The target is a fluoroacetyl-CoA-specific thioesterase-like domain-containing protein from Veillonellaceae.

Target sequence: MKEVCELDLNDFLSVGQNAITQHMVEPSDATNGYSNAFPGLLATPGLLHWMIDASIDAIDPYLPDDYASIGISVHFVHTAPTSVGMTVTVHAGIIAITDHDITLSIKAWDEQGEIGHGIHKRAVVSKKMLLAKADERTKLLLRRQTNKQVGGMQ

Starting minibinder, 72 residues: SRRRRRRFQYFILEVEKEDGKEYTAIVDRDGEFLFLQPVTDEEILEAFERLAERVRRNADSIDSDVIRLRLD

Computed backbone of the complex, before any changes:
């Protein structure tokens, strides 16, 4: 990720910078397209989605337009079930900025108390440079496939 | 340089009762509640209001985005 970011992040972001979002749990959040074993309860991927959204809200609005953050890692626990119709509040706060990486504390509550917490790391990248890197990886794969077809024992 | 310093936009308020139960609220820099765990216990509500007022008065000098109060 370092090769796709030319910013000094301390010019744009600060430790302690944070964001809050709130979401009513809807039936689509209970399954989130993965499992229907508990249709009345917020699915863990749905909670994670909201935690990542809050993390983005704490970072991306303050970056130059041609930059964005991209997820590197998540370590979190989902500690309580939340029923459809309840409201989830999510907090994400920057706790460290290291080179081009950002570490955030992520936390969530419903009306009954905490339902999850963790650590999320994101990298700030140039949109154009990351897309070019991804395209280069695709071109390398295609060259190998073409060479194998031409140079095969056929 | 002070414009680049860390600034907490939101503060997490945690109130713990004698029995070890914890309650949470979240306020902005003006002490306005963005989240308040529904409670009917007047002592907890008063504790949240005191912590919110502390934030309103002292947002720039508070060193943590978490503020805890333990009730006897």
């Amino acid at each position: 990720m370092k090769e796709v970011c030319e910013l000094d992040l301390n010019d744009f972001l600060s430790v302690g910078q944070n964001a809050i979002t709130q979401h009513m749990v809807e039936p689509s959040d209970a399954t989130n397209g993965y499992s229907n074993a508990f249709p009345g309860l917020l699915a863990t991927p749905g909670l994670l989605h909201w935690m990542i959204d809050a993390s983005i809200d704490a970072i991306d609005p303050y970056l130059p337009d041609d930059y964005a953050s991209i997820g590197i890692s998540v370590h979190f626990v989902h500690t309580a079930p939340t029923s459809v119709g309840m409201t989830v509040t999510v907090h994400a706060g920057i706790i460290a900025i290291t080179d081009h990486d950002i570490t955030l504390s992520i936390k969530a509550w419903d009306e009954q108390g905490e339902i999850g917490h963790g650590i999320h790391k994101r990298a700030v990248v140039s949109k154009k440079m990351l897309l070019a890197k991804a395209d280069e990886r695709t071109k390398l794969l295609l060259r190998r496939q073409t060479n194998k077809q031409v140079g095969g024992m056929q | 340089s002070r414009r680049r310093r860390r600034r907490f936009q939101y503060f997490i308020l945690e109130v713990e009762k004698e029995d070890g139960k914890e309650y949470t609220a979240i306020v902005d820099r003006d002490g306005e509640f963005l989240f308040l765990q529904p409670v009917t216990d007047e002592e907890i509500l008063e504790a949240f209001e005191r912590l919110a007022e502390r934030v309103r008065r002292n947002a720039d000098s508070i060193d943590s985005d978490v503020i805890r109060l333990r009730l006897d």

All structures and binding outcomes here are computed predictions, and none has been measured.

## R4Y

The starting design is the first reference. This variant edits R4, which sits in the binder's first helix and has no lasting contact with the target. Predicted affinity is about the same. The tyrosine finds no partner either, which probably explains the indifference, and the edit is not kept.

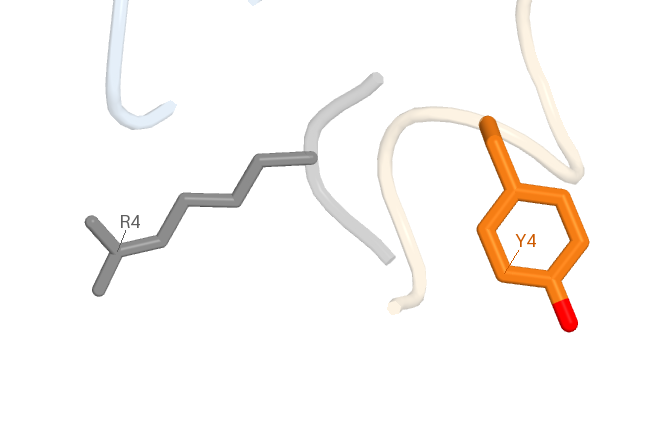
R4Y, with the old binder laid onto the new pose and no target residue near enough to draw; close-ups show old side chains in gray, new ones in orange and target residues in blue. These views use one predicted model apiece and draw its polar contacts as dashes; the description keeps to bonds found in a majority of the models.

## F8S, F35I

Binder loop residue F8 rests against target G16, while F35, on the third strand, covers target T89 and W109. The pair of edits is computed to be strongly unfavorable. The binder cannot be placed reliably, so there are no new contacts to read. Losing two aromatic rings may remove too much nonpolar surface.

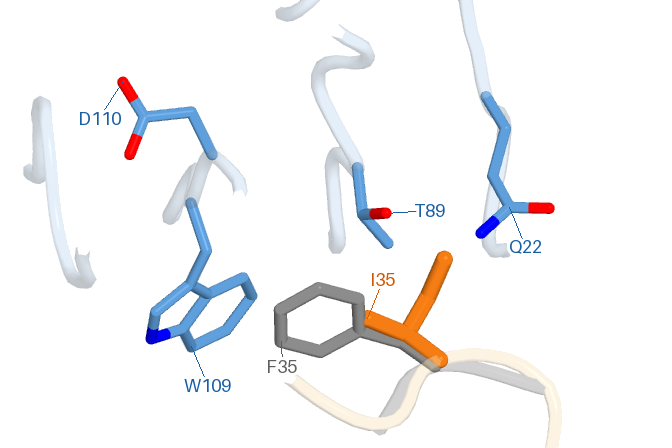
F35I, laid onto the reference pose, with target Q22, T89, W109 and D110.

## I12Y, L34N

I12, on the binder's first strand, touches target H91 and W109, and L34, on the third, hydrogen-bonds through its backbone to target Q22. The variant comes out far behind in the prediction, without a dependable binding mode. Tyrosine could crowd the target's rings, or asparagine could weaken the strand.

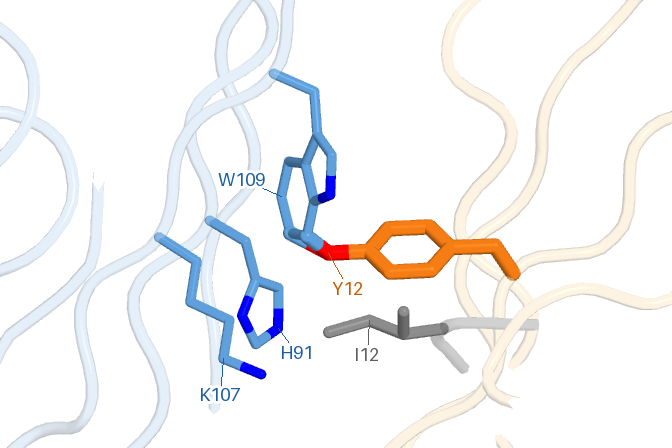
I12Y beside target H91, K107 and W109.

## R4S, D65Q

Binder R4 has no regular partner, and loop residue D65 only grazes target N18 and H91. These edits are predicted to be very harmful, and the complex no longer has a trustworthy arrangement. The old contacts do not explain so large a loss.

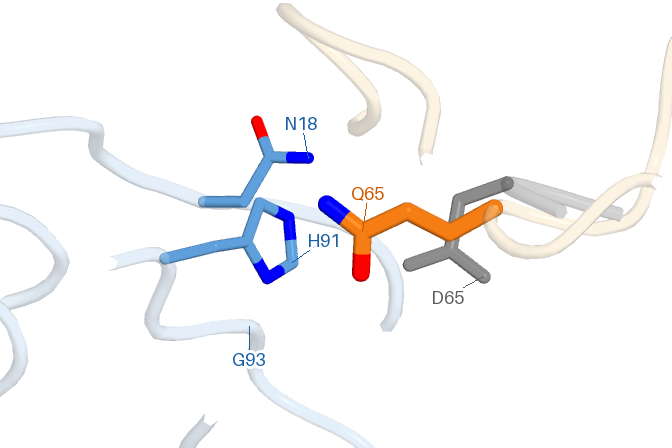
D65Q, laid onto the reference pose, near target N18, H91 and G93.

## F8I, Q9K, F35Y

In the reference, binder F8 meets target G16, the backbone of Q9 bonds to target N18, and F35 lies over target T89 and W109. Predicted affinity is higher, and this variant becomes the reference.

The binder shifts, but all three positions keep those contacts. K9 adds a hydrogen bond to target Y62, and Y35 adds one to the backbone of target D110. Tyrosine plausibly suits this spot because it retains the ring while offering a hydroxyl. Either new bond may contribute, though no single edit can take the credit.

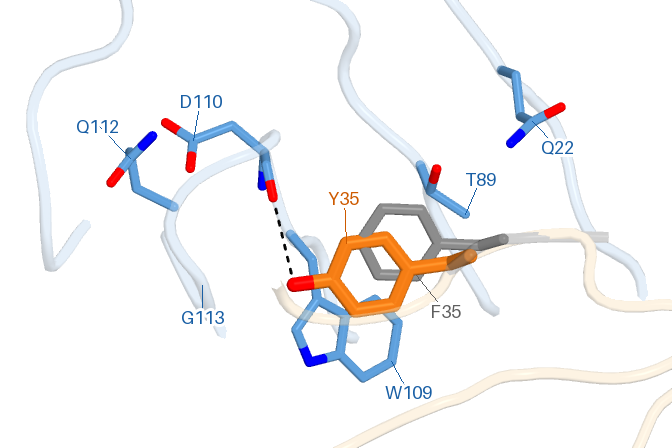
F35Y among target T89, W109, D110 and their neighbors.

## R2L, R5Y, R6A

These three arginines lie in the binder's first helix, and none engages the target consistently. Replacing them is computed to be highly unfavorable and leaves the binder's placement uncertain. No lost contact accounts for this, although a change in overall charge or in the helix might.

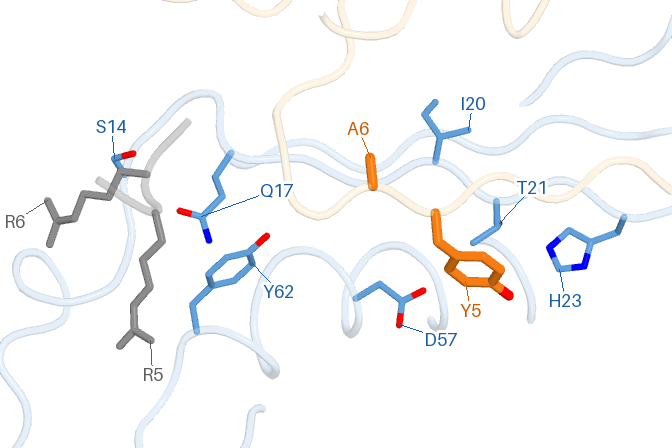
R6A and R5Y, laid onto the reference pose, with target residues including S14, Q17, D57 and Y62.

## P38A

P38, in the loop after the binder's third strand, leans against target E111. Alanine comes out far ahead in the prediction and is carried forward in the new reference.

A38 forms a backbone-to-backbone hydrogen bond with target E111. Its neighbor Q37 gains a bond to the backbone of target Q112 and settles against Q112 and G113. Proline has no amide hydrogen and restricts the chain, so removing it probably lets the two loops pair.

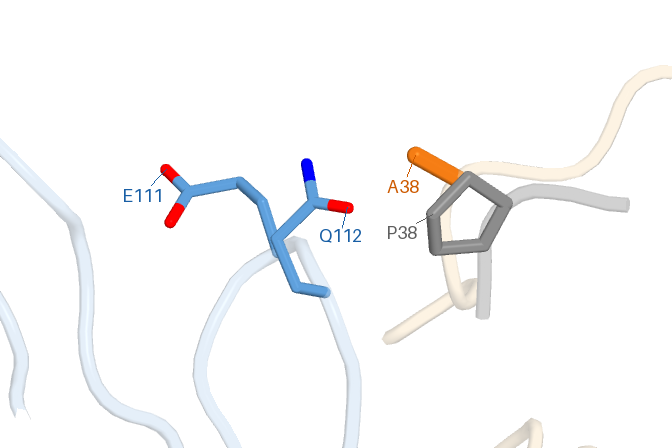
P38A next to target E111 and Q112.

## R3W, T24W, I26L

On the binder's second strand, T24 contacts target W109, and I26 contacts target I20 and W109. Helix residue R3 has no stable partner. Predicted affinity is much lower with the three edits, and no reliable docking emerges. Tryptophan may be too large for position 24, and both strand edits remove the beta-branching that favors a sheet, but their effects cannot be separated from that of R3W.

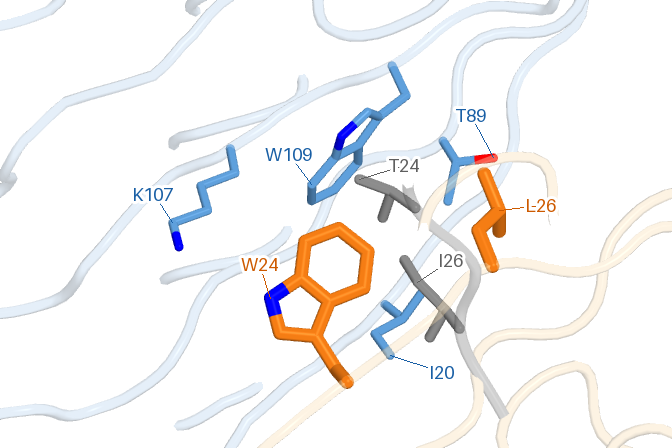
I26L and T24W facing target I20, T89, K107 and W109.

## Y35R

Binder Y35 covers target T89 and W109 and bonds to the D110 backbone. The change to arginine is predicted to be very harmful.

R35 only brushes target Q22, T89, D110 and E111. Other contacts disappear too: binder Y10 with target A19, binder L34 with target Q22, and the packing of binder Q37 against target Q112. A flexible, charged side chain appears to be a poor substitute for a flat ring on this patch.

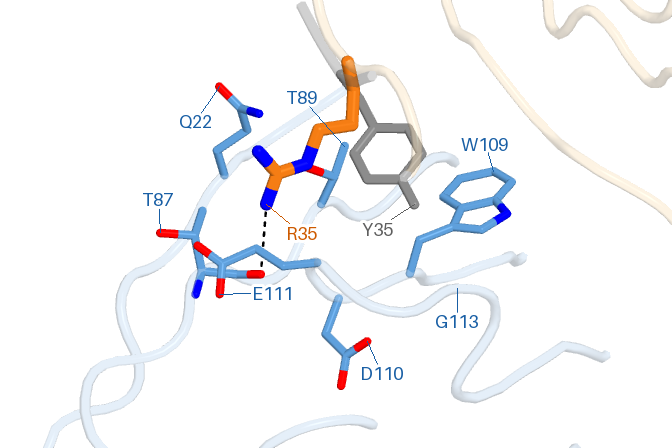
Y35R with target Q22, T89, W109, D110 and E111.

## I8F, K9Q, Y23H

Binder I8 touches target G16, K9 bonds to target N18 and Y62, and Y23, on the second strand, makes no persistent contact. The variant, which restores two starting residues, comes out behind in the prediction.

F8 still meets target G16, and Q9 keeps the backbone bond to target N18, but the bond to Y62 is gone. Binder R7 also leaves target Q17, and binder D65 loses a bond to target H91. This fits a useful role for lysine's long reach, without isolating it.

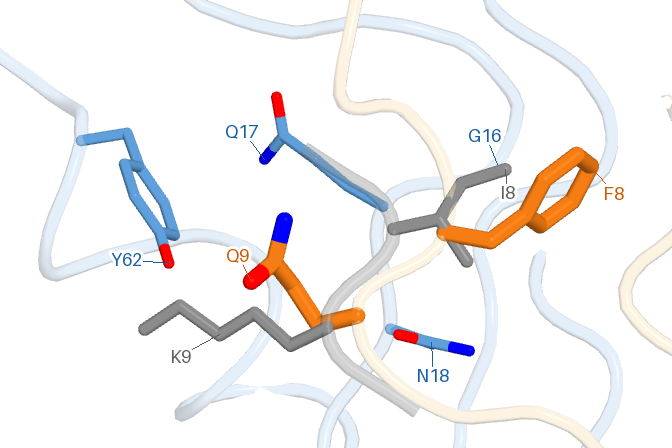
I8F and K9Q along target G16, Q17, N18 and Y62.

## L34V

Binder L34 holds target Q22 through a backbone hydrogen bond. Valine is predicted to be harmless but no improvement, so the reference keeps leucine. The bond persists, and binder D65 picks up one to target N18. A contact made by the backbone probably depends little on which aliphatic side chain is attached.

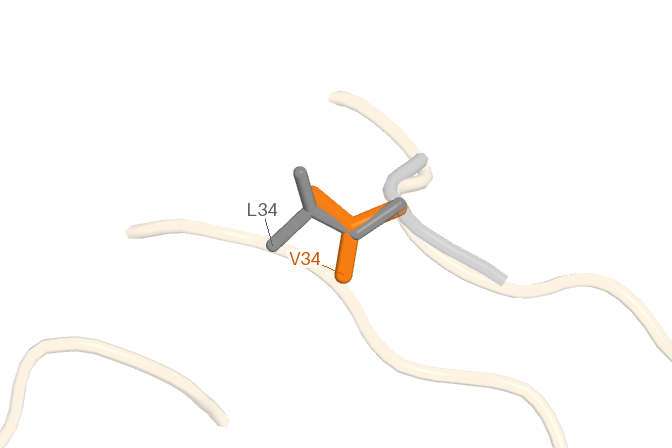
L34V, with no target residue close enough to be drawn.

## Y10S, A38R

Binder loop residue Y10 spreads across target N18, A19 and I20 and bonds to N18 through its backbone. A38 pairs with the backbone of target E111. Together the edits are computed to be strongly unfavorable.

Both backbone bonds survive, and S10 adds another bond to target N18, but the ring's packing is lost. Binder K9 loses its bond to N18 and Q37 its packing against target Q112, while binder L34 and D65 gain contacts with target I20 and G16, respectively. Serine likely cannot replace the broad aromatic surface, though R38 may share the blame.

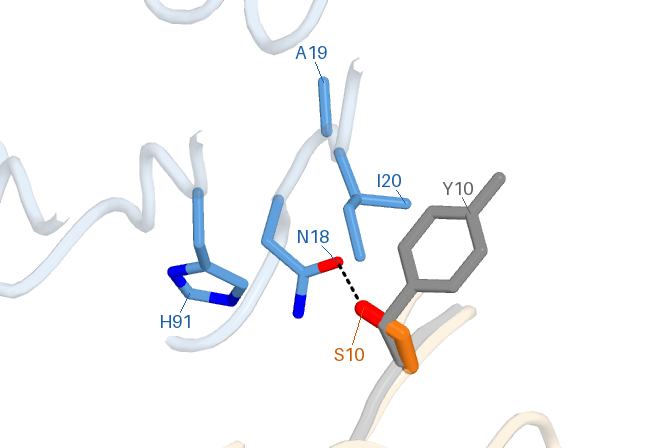
Y10S over target N18, A19, I20 and H91.

## R6M, A38K, D65H

Binder R6 has no fixed partner, A38 pairs with target E111, and D65 hydrogen-bonds to target H91. Predicted affinity is lower for this combination.

K38 retains the backbone pairing, H65 rests against target H91 without the bond, and M6 stays unengaged. Binder R7 gains a bond to the backbone of target F12. These mixed changes point to no clear cause.

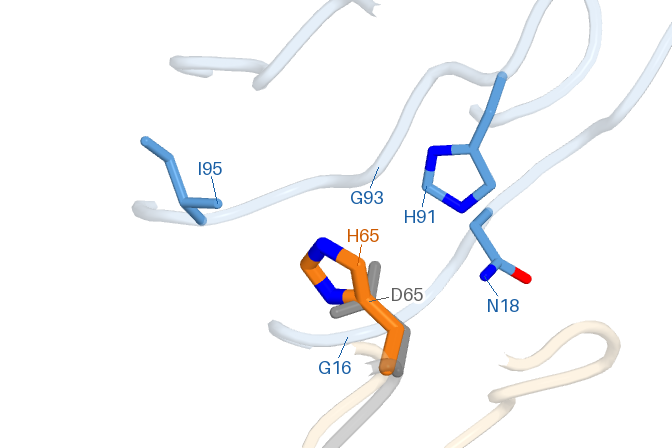
D65H near target G16, N18, H91, G93 and I95.

## L34I, D65P

The backbone of binder L34 bonds to target Q22, and D65 bonds to target H91. Editing both is predicted to be helpful, and the variant takes over as the reference.

I34 keeps its bond, while P65 gives up H91 and sits against target G16. In the binder's helix, R4 now touches target S14, and R7 bonds to the backbone of target F12. Proline may stiffen the loop and fit the surface that glycine leaves open, though this comparison alone cannot separate the edits.

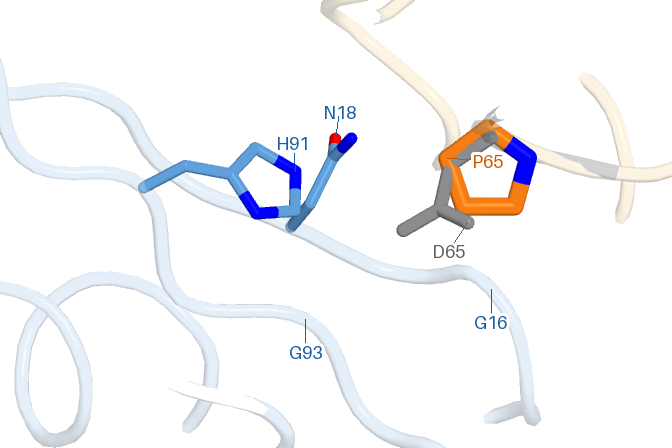
D65P with target G16, N18, H91 and G93.

## I34V

Binder I34 reaches target Q22 through its backbone. Valine comes out level in the prediction, and isoleucine stays. V34 makes the same bond. Since valine matches both leucine and isoleucine here, the preceding gain probably comes mainly from D65P.

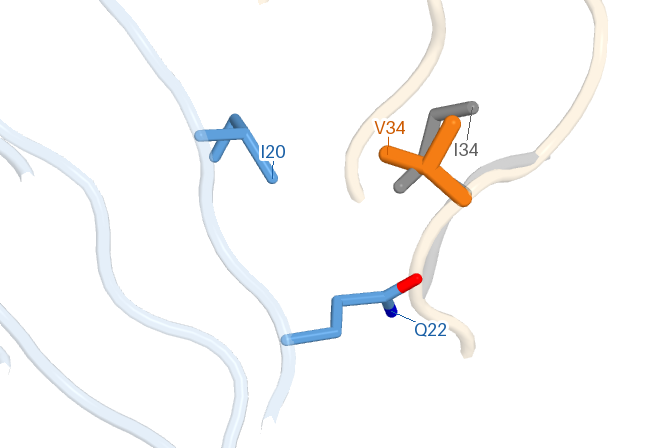
I34V beside target I20 and Q22.

## Y35F, Q37E, P65D

Binder Y35 contacts target T89, W109 and the D110 backbone. Q37 lies along target Q112 and G113, bonding to the Q112 backbone, and P65 touches target G16. This variant comes out far behind in the prediction.

F35 still lies against target T89, W109 and D110 but has no hydroxyl to bond with. E37 retains only target G113, and D65 leaves target G16 to bond with N18 and H91. Losing two hydrogen-bond donors may be costly, as may placing an acid near target D110 and E111 or giving up the proline.

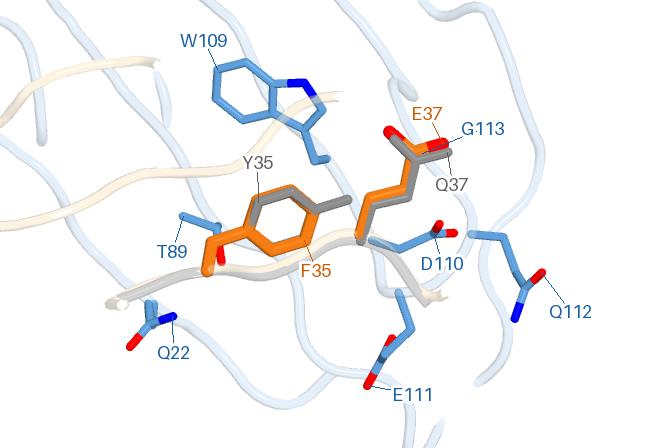
Y35F and Q37E with target Q22, T89 and W109 through G113.

## Y35N

This variant changes only binder Y35, whose ring covers target T89 and W109 and whose hydroxyl reaches the D110 backbone. Predicted affinity is much lower. N35 makes only glancing contact with target Q22 and T89, and binder Q37 loses its hold on target Q112. As with arginine, the ability to hydrogen-bond seems insufficient without the ring.

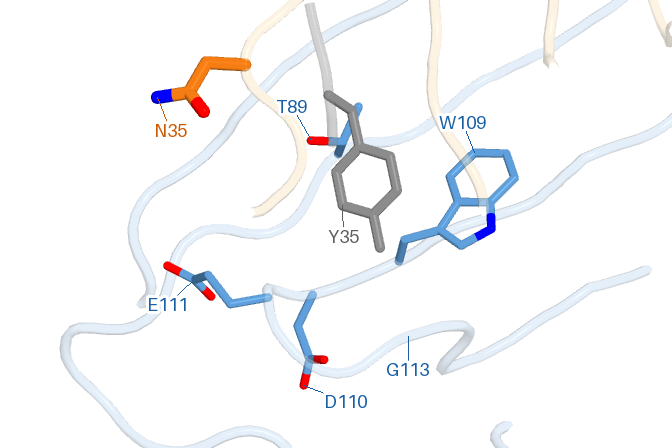
Y35N near target T89, W109, D110, E111 and G113.

## Final design

The best design is the reference set by L34I and D65P, which also carries F8I, Q9K, F35Y and P38A. Its predicted affinity is much higher than that of the start, and its interface is modelled with confidence.

Final sequence: SRRRRRRIKYFILEVEKEDGKEYTAIVDRDGEFIYLQAVTDEEILEAFERLAERVRRNADSIDSPVIRLRLD

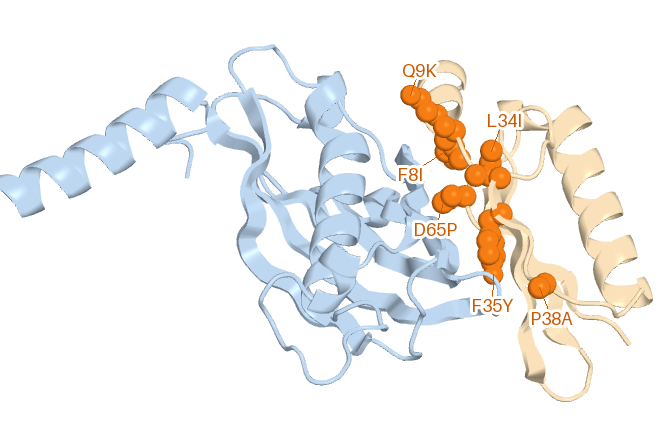
The final complex, with the target pale blue, the binder pale orange and side chains that differ from the start as orange spheres.

## What the predictions favor

The predictions favor a largely nonpolar cover over target I20, T89, H91 and W109. Tyrosine at binder position 35 has the clearest support, combining a ring with a bond to the target's D110 backbone. Binder Y10, I12, T24 and I26 complete the cover. An aromatic at 10 and compact, branched side chains at the other three appear suitable, although these positions are tested only in combination.

Around this patch, the predictions favor hydrogen bonds involving backbone atoms. Alanine at 38 permits pairing with target E111, glutamine at 37 bonds to target Q112, and positions 9 and 10 hold target N18, with lysine at 9 also reaching target Y62. Proline appears preferable at 65, against target G16, while position 34 accepts leucine, isoleucine or valine.

The clearest things to avoid are arginine or asparagine at 35 and proline at 38. Combined edits also argue, less directly, against serine at 10, large aromatics at 12 or 24, an acid at 37, long basic residues at 38, and stripping several arginines from the first helix.